# Mutating a nanobody against a thioredoxin family protein

The target is a thioredoxin family protein from a Thermoleophilia bacterium.

Target sequence: MTSLAPTHTSAPTHTSTETRTATPLLLLFGSKTSGQARRLDGFVAHVVQRRHNHGTFRYRIVDIEDRPDLFDRFHVTDVPTLLVIDDGRVQGRLVGFHQPKAVEELLTPWLH

Starting nanobody, numbered sequentially along the chain: QVQLQESGGGLVQAGGSLRLSCAASGTIDNVDYTGWYRQAPGKERELVASITSSGYAYYADSVKGRFTISRDNAKNTVYLQMNSLKPEDTAVYYCAVLLRESGDIFLTKRYWGQGTQVTVSS

Folding the sequences together gives this model.
Amino acid sequence: MTSLAPTHTSAPTHTSTETRTATPLLLLFGSKTSGQARRLDGFVAHVVQRRHNHGTFRYRIVDIEDRPDLFDRFHVTDVPTLLVIDDGRVQGRLVGFHQPKAVEELLTPWLH
Amino acid sequence: QVQLQESGGGLVQAGGSLRLSCAASGTIDNVDYTGWYRQAPGKERELVASITSSGYAYYADSVKGRFTISRDNAKNTVYLQMNSLKPEDTAVYYCAVLLRESGDIFLTKRYWGQGTQVTVSS
Repeated sequence: MTSLAPTHTSAPTHTSTETRTATPLLLLFGSKTSGQARRLDGFVAHVVQRRHNHGTFRYRIVDIEDRPDLFDRFHVTDVPTLLVIDDGRVQGRLVGFHQPKAVEELLTPWLH
Repeated sequence: QVQLQESGGGLVQAGGSLRLSCAASGTIDNVDYTGWYRQAPGKERELVASITSSGYAYYADSVKGRFTISRDNAKNTVYLQMNSLKPEDTAVYYCAVLLRESGDIFLTKRYWGQGTQVTVSS
């Protein structure tokens, strides 16, 4: 664990005065050679499916070899990293490999 | 549309150098990054190096310290300087650009060059 890891943002802060909403974007930053990224992907699928939340997020896996620009844009320096983006802002970040409980905690503000 | 013109490939002895060029023309205002990819026989195409519009460069581990990507904005050209070449660098090298087609960062279009052969003999 490093103190320089990106900050974890756990909850949305939007107010009811906004007139537009978009499906939150859930990004898993990985690589083709990362077994940890593959395992974390499985944990995300499990957490989402368990509570019938398959439509709650727009889920995408971002591979460093396909979209290095997105790593740059979102300041991702570690694989795997899981981001929640809602209303154009990063609302949560989970850096490195974590067990399903941490994944669920990250996603809880949006789960039903 | 984007048009890419690649040059600089060829046959070179191990330990030698080549510089690849990728000149872009057409509708280039929305380019998110330019990348060099390579594909050796029997292998999947892999990213070698890329440079974003902000100038951030990424390198595959297999080429770090040997290859340098750079951009000349006045010429709309991206270069790959390849030094200390090894036989395992033998591949067809492709330039690619990624254009954003809307406000959705995932609604993008990738344009590829024709490829240029690099052969490194031992």

Every structure and outcome here is computed, with nothing measured in the lab.

## Round 1

Q: The binder's Asp104, in CDR3, forms a salt bridge with target Arg58. With proline in place of Asp104, would predicted binding remain the same?

A: No, it would decrease, and no reliable pose emerges. Proline removes the charge pair and restricts the backbone, and either could be responsible.

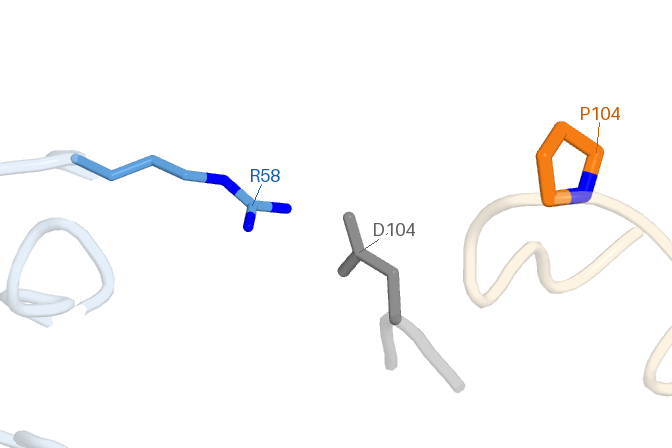
Proline in place of Asp104, overlaid on the earlier pose, with the old side chain gray, the new one orange and target Arg58 blue. Each close-up shows one of several predicted models, with close polar atoms joined by dashes; the text goes by what most predictions agree on, which may be fewer bonds.

## Round 2

Q: The binder's Thr52, in CDR2, touches target Asp69 and hydrogen-bonds to Asp72, while its CDR3 Arg110 hydrogen-bonds to the backbone of target Asp66. Is leucine in place of Thr52, with isoleucine in place of Arg110, a gain, a loss or neutral?

A: A predicted loss, with the new contacts uncertain. Neither hydrocarbon side chain can form those hydrogen bonds, which probably matters.

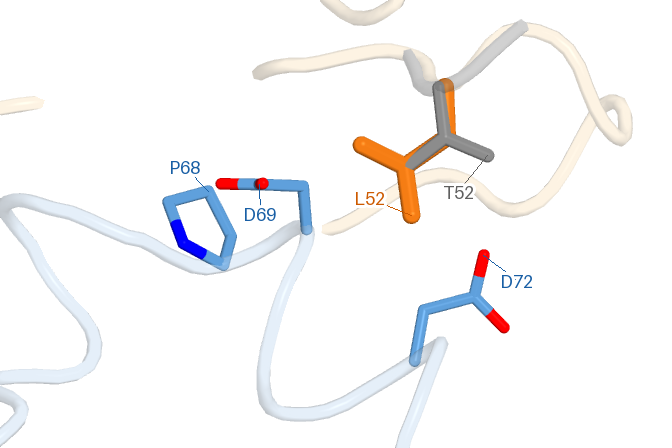
Leucine in place of Thr52, overlaid on the earlier pose beside target Pro68, Asp69 and Asp72.

## Round 3

Q: The binder's Tyr56, in CDR2, rests against target Asp72, and its Asp104 pairs with target Arg58. Does isoleucine in place of both Tyr56 and Asp104 weaken or strengthen the association?

A: It weakens the modelled association and leaves the pose unresolved. As in round 1, the missing negative charge may contribute.

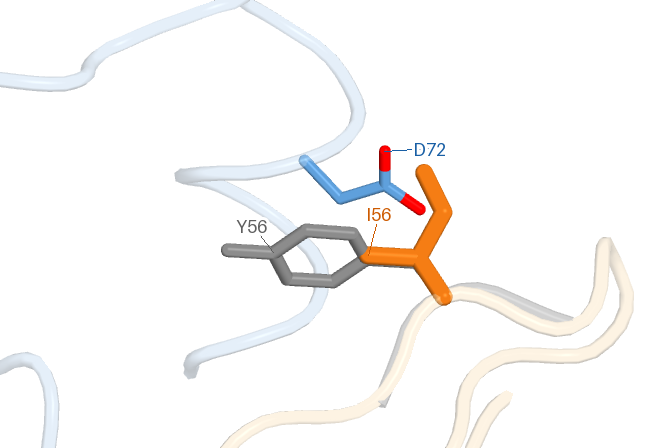
Isoleucine in place of Tyr56, overlaid on the earlier pose beside target Asp72.

## Round 4

Q: The binder's Leu98, in CDR3, lies against Arg67 in a target loop. If glutamate in place of Leu98 were the only difference, would binding stay the same?

A: No, it is predicted to fall, and the binder's placement becomes uncertain. An acid could pair with arginine, but lost nonpolar contact or repulsion from target Asp69 may outweigh that.

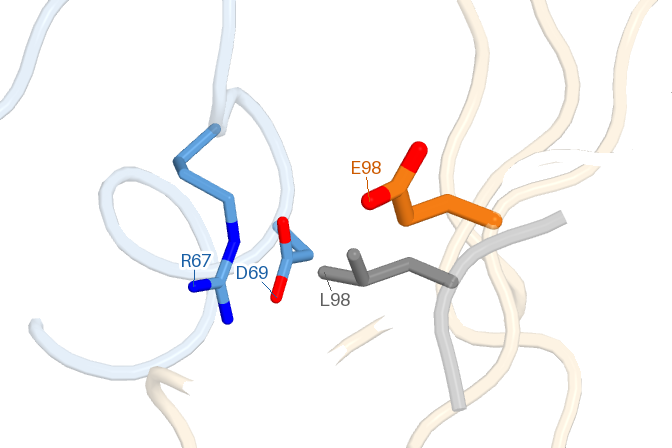
Glutamate in place of Leu98, with target Arg67 and Asp69.

## Round 5

Q: The binder's Ile105, in CDR3, nestles against Leu70, Arg73 and Phe74 on a target helix, and its backbone hydrogen-bonds to target Arg67. Is valine in place of Ile105 a gain, a loss or neutral?

A: A computed loss, without a dependable pose. Valine is one carbon smaller and may fill the space less well.

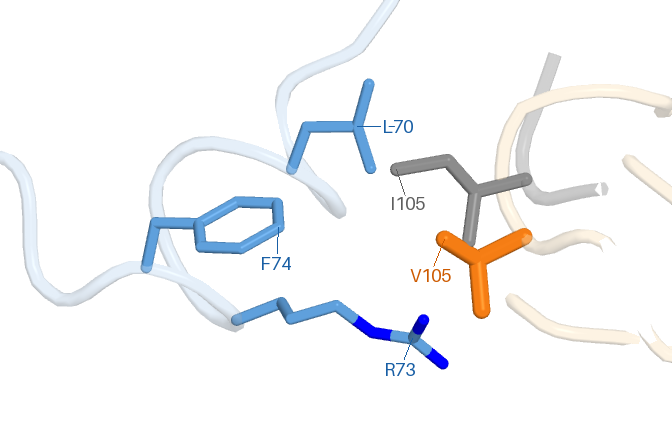
Valine in place of Ile105, overlaid on the earlier pose beside target Leu70, Arg73 and Phe74.

## Round 6

Q: The binder's Leu98 touches target Arg67. Does aspartate in place of Leu98 weaken or strengthen the association?

A: It is predicted to weaken it, and the contacts are unclear. Both acids lose here, suggesting that nonpolar contact with the arginine serves better than an opposite charge.

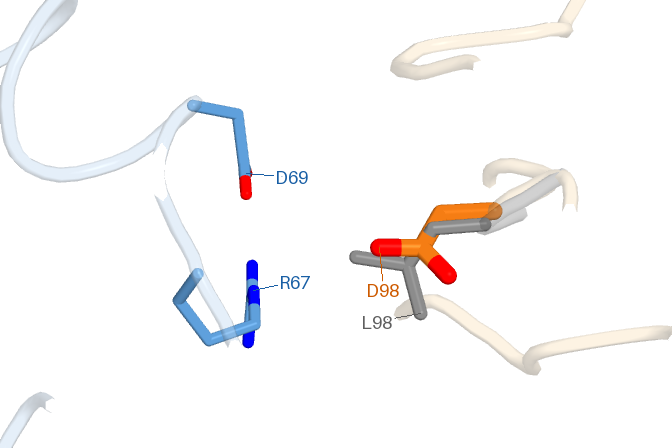
Aspartate in place of Leu98, overlaid on the earlier pose beside target Arg67 and Asp69.

## Round 7

Q: The binder's Phe106, in CDR3, covers Leu25, Leu27 and Arg60 on the target's strands and Leu70 on its helix. With threonine in place of Phe106, would binding be unchanged?

A: No, predicted binding drops, and no clear pose remains. Small, polar threonine probably cannot cover this largely hydrophobic patch as the ring does.

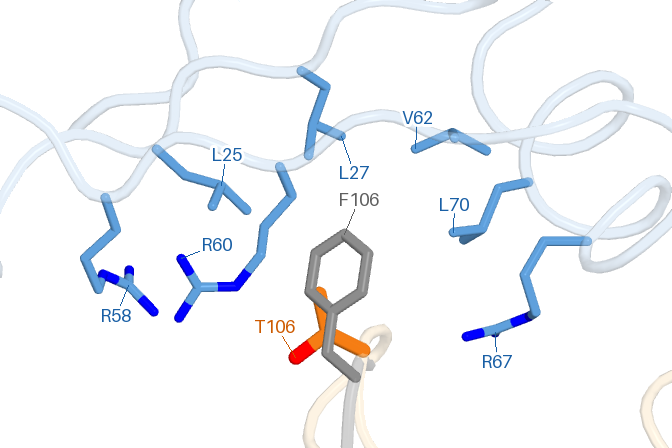
Threonine in place of Phe106, with target residues including Leu25, Leu27, Arg60 and Leu70.

## Round 8

Q: In the binder's CDR2, Thr52 contacts target Asp69 and Asp72, and Tyr58 leans on target Ile64. Is leucine in place of Thr52, with serine in place of Tyr58, a gain, a loss or neutral?

A: A modelled loss, with the pose in doubt. Giving up a hydrogen bond and shrinking an aromatic contact could each hurt.

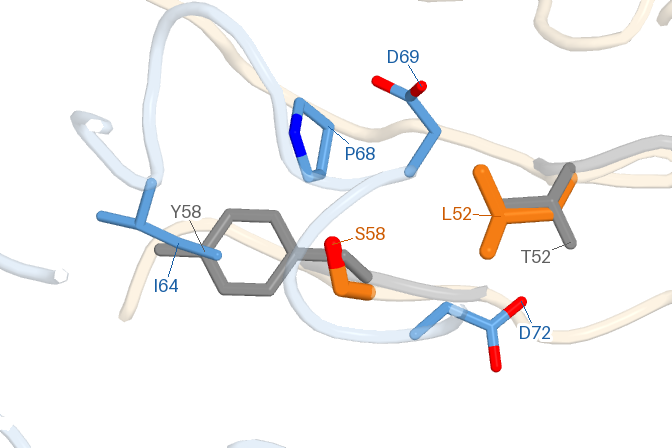
Leucine in place of Thr52 and serine in place of Tyr58, overlaid on the earlier pose beside target Ile64, Pro68, Asp69 and Asp72.

## Round 9

Q: The binder's Thr52 hydrogen-bonds to target Asp72. Does asparagine in place of Thr52 weaken or strengthen the association?

A: It weakens the predicted association, so the starting nanobody remains the best design so far. The new contacts are unresolved, but polarity alone seems insufficient, and threonine's shape may position its hydroxyl particularly well.

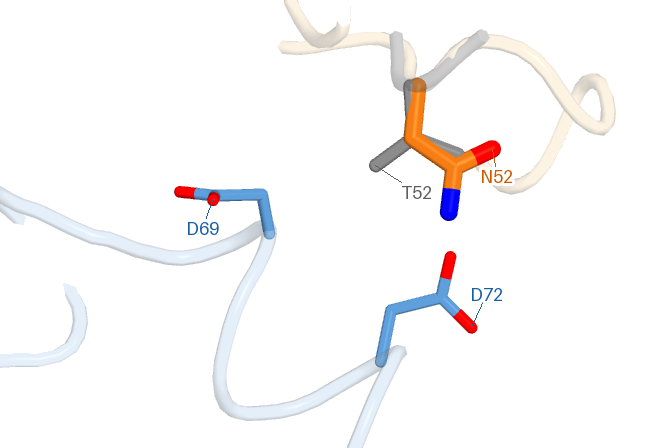
Asparagine in place of Thr52, overlaid on the earlier pose beside target Asp69 and Asp72.

## Round 10

Q: The binder's Tyr56 touches target Asp72, while its CDR3 Leu99 has no lasting contact. With lysine in place of Tyr56 and glutamine in place of Leu99, would binding remain the same?

A: No, it is predicted to increase greatly, and both mutations carry forward. Lys56 still touches target Asp72, Gln99 finds no steady partner, and the binder's Asp32 gains a salt bridge with target Arg67. A positive charge plausibly suits this acidic spot, but neither mutation is tested alone, so neither can take the credit.

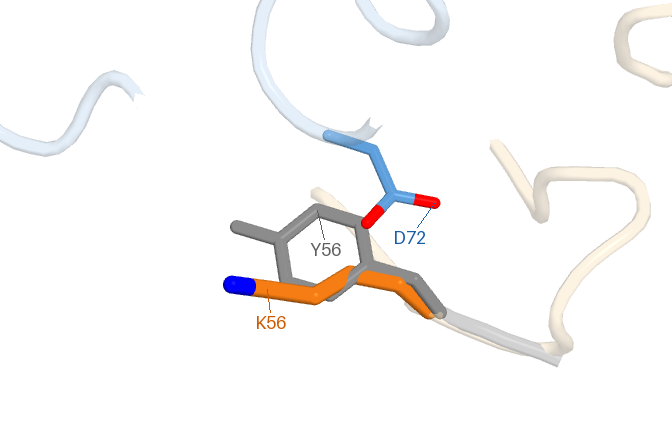
Lysine in place of Tyr56, with target Asp72.

## Round 11

Q: The binder's Ala57, in CDR2, makes no consistent target contact. Against the best design so far, is leucine in place of Ala57 a gain, a loss or neutral?

A: A predicted gain, and it is kept. Leucine makes no consistent contact either, so the contacts do not explain the improvement.

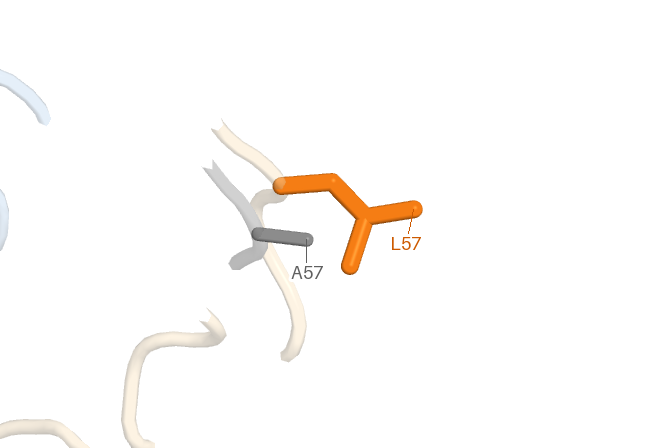
Leucine in place of Ala57, with no target residue close enough to draw.

## Round 12

Q: The binder's Leu98 touches target Arg67, and its Ile105 side chain now rests on target Leu70 and Phe74. Does asparagine in place of Leu98, with arginine in place of Ile105, weaken or strengthen the association?

A: It greatly weakens the computed association, leaving no trustworthy pose. Both positions lose hydrophobic character, and target Arg67 and Arg73 may repel the new arginine.

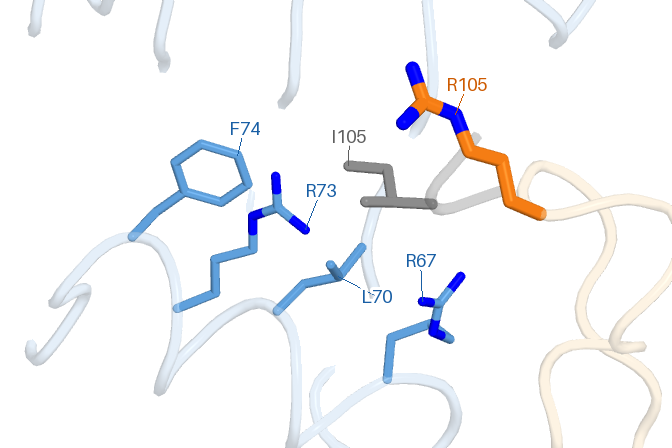
Arginine in place of Ile105, overlaid on the earlier pose beside target Arg67, Leu70, Arg73 and Phe74.

## Round 13

Q: The binder's Ser50, in CDR2, touches target Pro68, and its Ile105 meets target Leu70 and Phe74. With arginine in place of Ser50 and tyrosine in place of Ile105, would binding hold steady?

A: No, it is expected to fall sharply, and the pose is unsettled. Both replacements are bulkier, so either may crowd the interface.

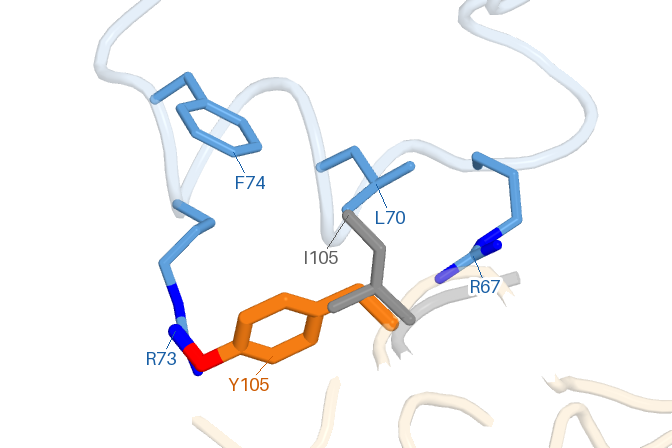
Tyrosine in place of Ile105, with target Arg67, Leu70, Arg73 and Phe74.

## Round 14

Q: The binder's Tyr33, in CDR1, hydrogen-bonds to the backbone of target Asp66 and lies against target Pro68 and Asp69. Is arginine in place of Tyr33 a gain, a loss or neutral?

A: A large predicted loss, with no reliable placement. Despite the nearby acids, flexible arginine probably cannot reproduce the fit of tyrosine's ring and hydroxyl.

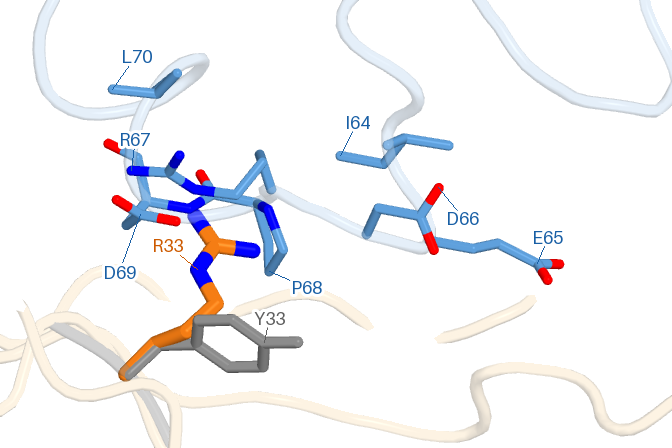
Arginine in place of Tyr33, overlaid on the earlier pose beside target Ile64 through Leu70.

## Round 15

Q: The binder's Asp32, in CDR1, forms a salt bridge with target Arg67 but also touches the like-charged target Asp69. Does leucine in place of Asp32 weaken or strengthen the association?

A: It greatly weakens the modelled association, and the contacts become uncertain. The salt bridge appears to be worth more than relief from the repulsion.

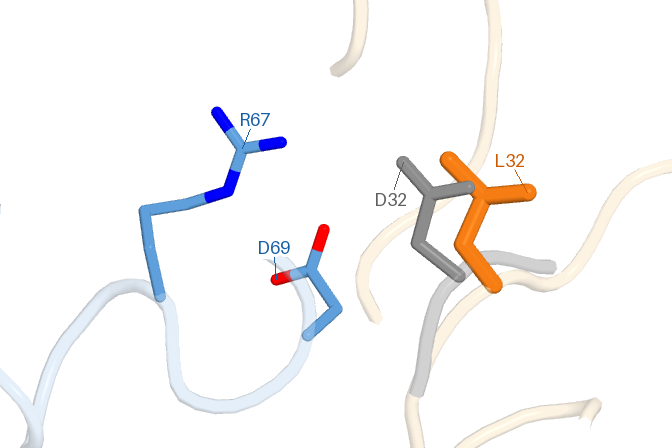
Leucine in place of Asp32, overlaid on the earlier pose beside target Arg67 and Asp69.

## Round 16

Q: The binder's Ile105 sits against target Leu70 and Phe74. If tryptophan in place of Ile105 were the only difference from the best design so far, would binding remain the same?

A: No, predicted binding would drop steeply, with no convincing pose. Tryptophan is also hydrophobic, so size or shape is the likely problem.

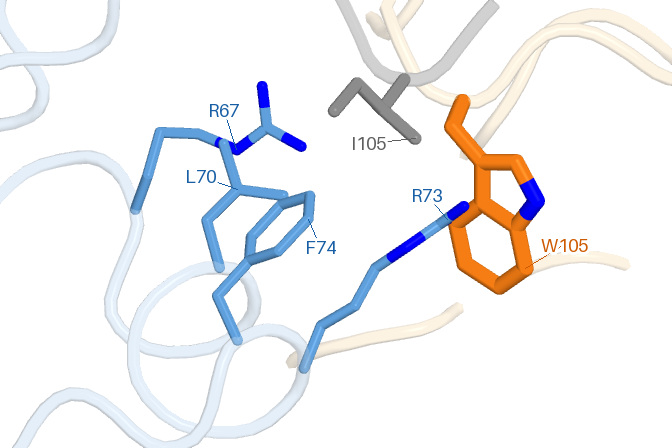
Tryptophan in place of Ile105, overlaid on the earlier pose beside target Arg67, Leu70, Arg73 and Phe74.

## Round 17

Q: In the best design so far, Ile105 contacts target Arg67, Leu70 and Phe74. On this background, is valine in place of Ile105 a gain, a loss or neutral?

A: A predicted loss, as in round 5. Valine keeps the backbone hydrogen bond to target Arg67 and the Leu70 contact, but the pose shifts and it touches target Arg73 instead of Phe74. Isoleucine's extra carbon may be what reaches the ring.

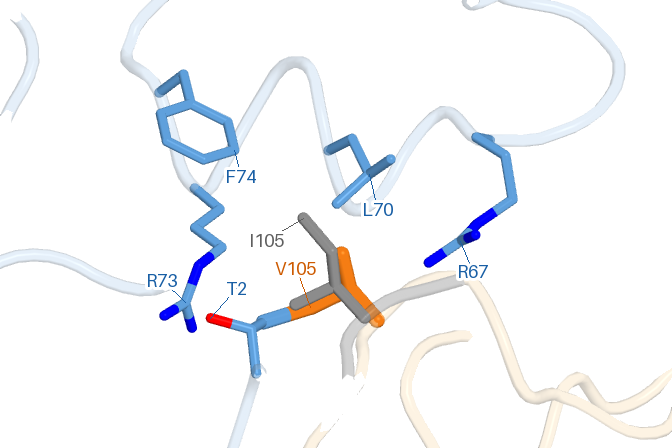
Valine in place of Ile105, with target Thr2, Arg67, Leu70, Arg73 and Phe74.

## Round 18

Q: The binder's Leu107, in CDR3, has no persistent target contact. Does aspartate in place of Leu107 weaken or strengthen the association?

A: It strengthens the predicted association and carries forward. Aspartate also lacks a persistent partner, so the contacts leave this gain unexplained.

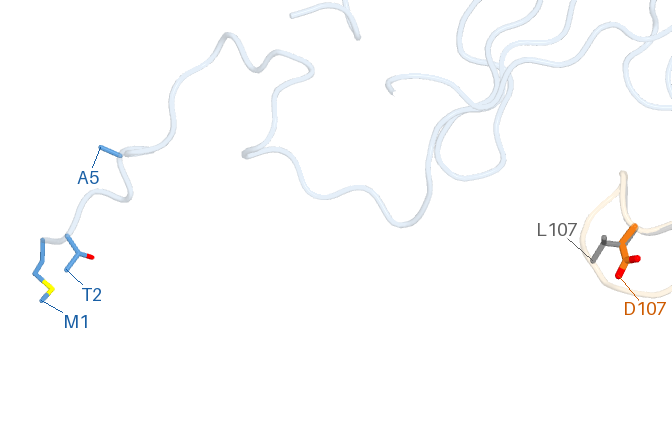
Aspartate in place of Leu107, with target Met1, Thr2 and Ala5.

## Round 19

Q: The binder's Tyr33 contacts target Asp66, Pro68 and Asp69, and its Ser50 touches the same proline. With arginine in place of Tyr33 and leucine in place of Ser50, would binding stay the same?

A: No, it is predicted to decrease greatly. The binder adopts a different pose, with Arg33 against the like-charged target Arg67 and Leu50 against target Asp69. Round 14 suggests that the arginine could account for this, leaving leucine's share unknown.

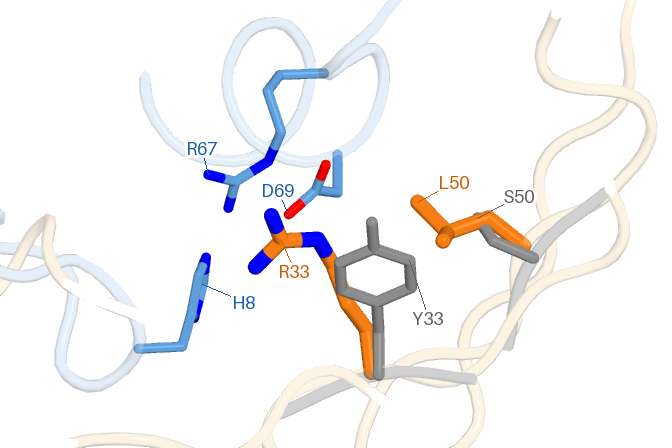
Arginine in place of Tyr33 and leucine in place of Ser50, with the old binder overlaid on the new pose beside target His8, Arg67 and Asp69.

## What this target wants

The best design overall comes from round 18 and is predicted to bind far better than the starting nanobody. It carries lysine in place of Tyr56, leucine in place of Ala57, glutamine in place of Leu99 and aspartate in place of Leu107, and its interface is modelled with confidence.

Final sequence: QVQLQESGGGLVQAGGSLRLSCAASGTIDNVDYTGWYRQAPGKERELVASITSSGKLYYADSVKGRFTISRDNAKNTVYLQMNSLKPEDTAVYYCAVLQRESGDIFDTKRYWGQGTQVTVSS

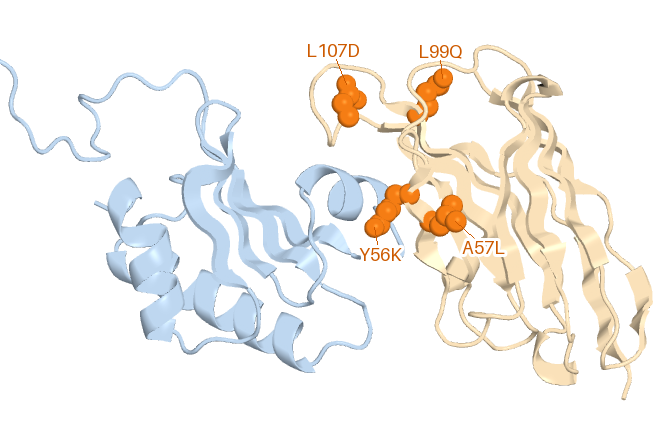
The final complex, with the target pale blue, the binder pale orange and side chains that differ from the start as orange spheres.

The predictions favor well-fitted hydrophobic side chains in the binder's CDR3: Leu98 against target Arg67, Ile105 against target Leu70 and Phe74, and Phe106 over target Leu27, Arg60, Val62 and Leu70.

Around these, they favor specific polar partners. The binder's acidic Asp32 and Asp104 pair with target Arg67 and Arg58, respectively. Its Tyr33 covers target Pro68 and hydrogen-bonds to the backbone of target Asp66. Target Asp72 takes hydrogen bonds from the binder's Thr52 and Ser54 and also meets its Lys56, which is favored together with Gln99. The binder's Leu57 and Asp107 help without steady contacts, so positions outside the direct interface also deserve attention.

In the binder, the predictions disfavor acids at position 98, smaller or bulkier side chains at 105, a small polar residue at 106, arginine at 33, and replacements for Thr52 or either salt-bridging aspartate. An opposite charge nearby is not enough reason to give up a side chain that already fits.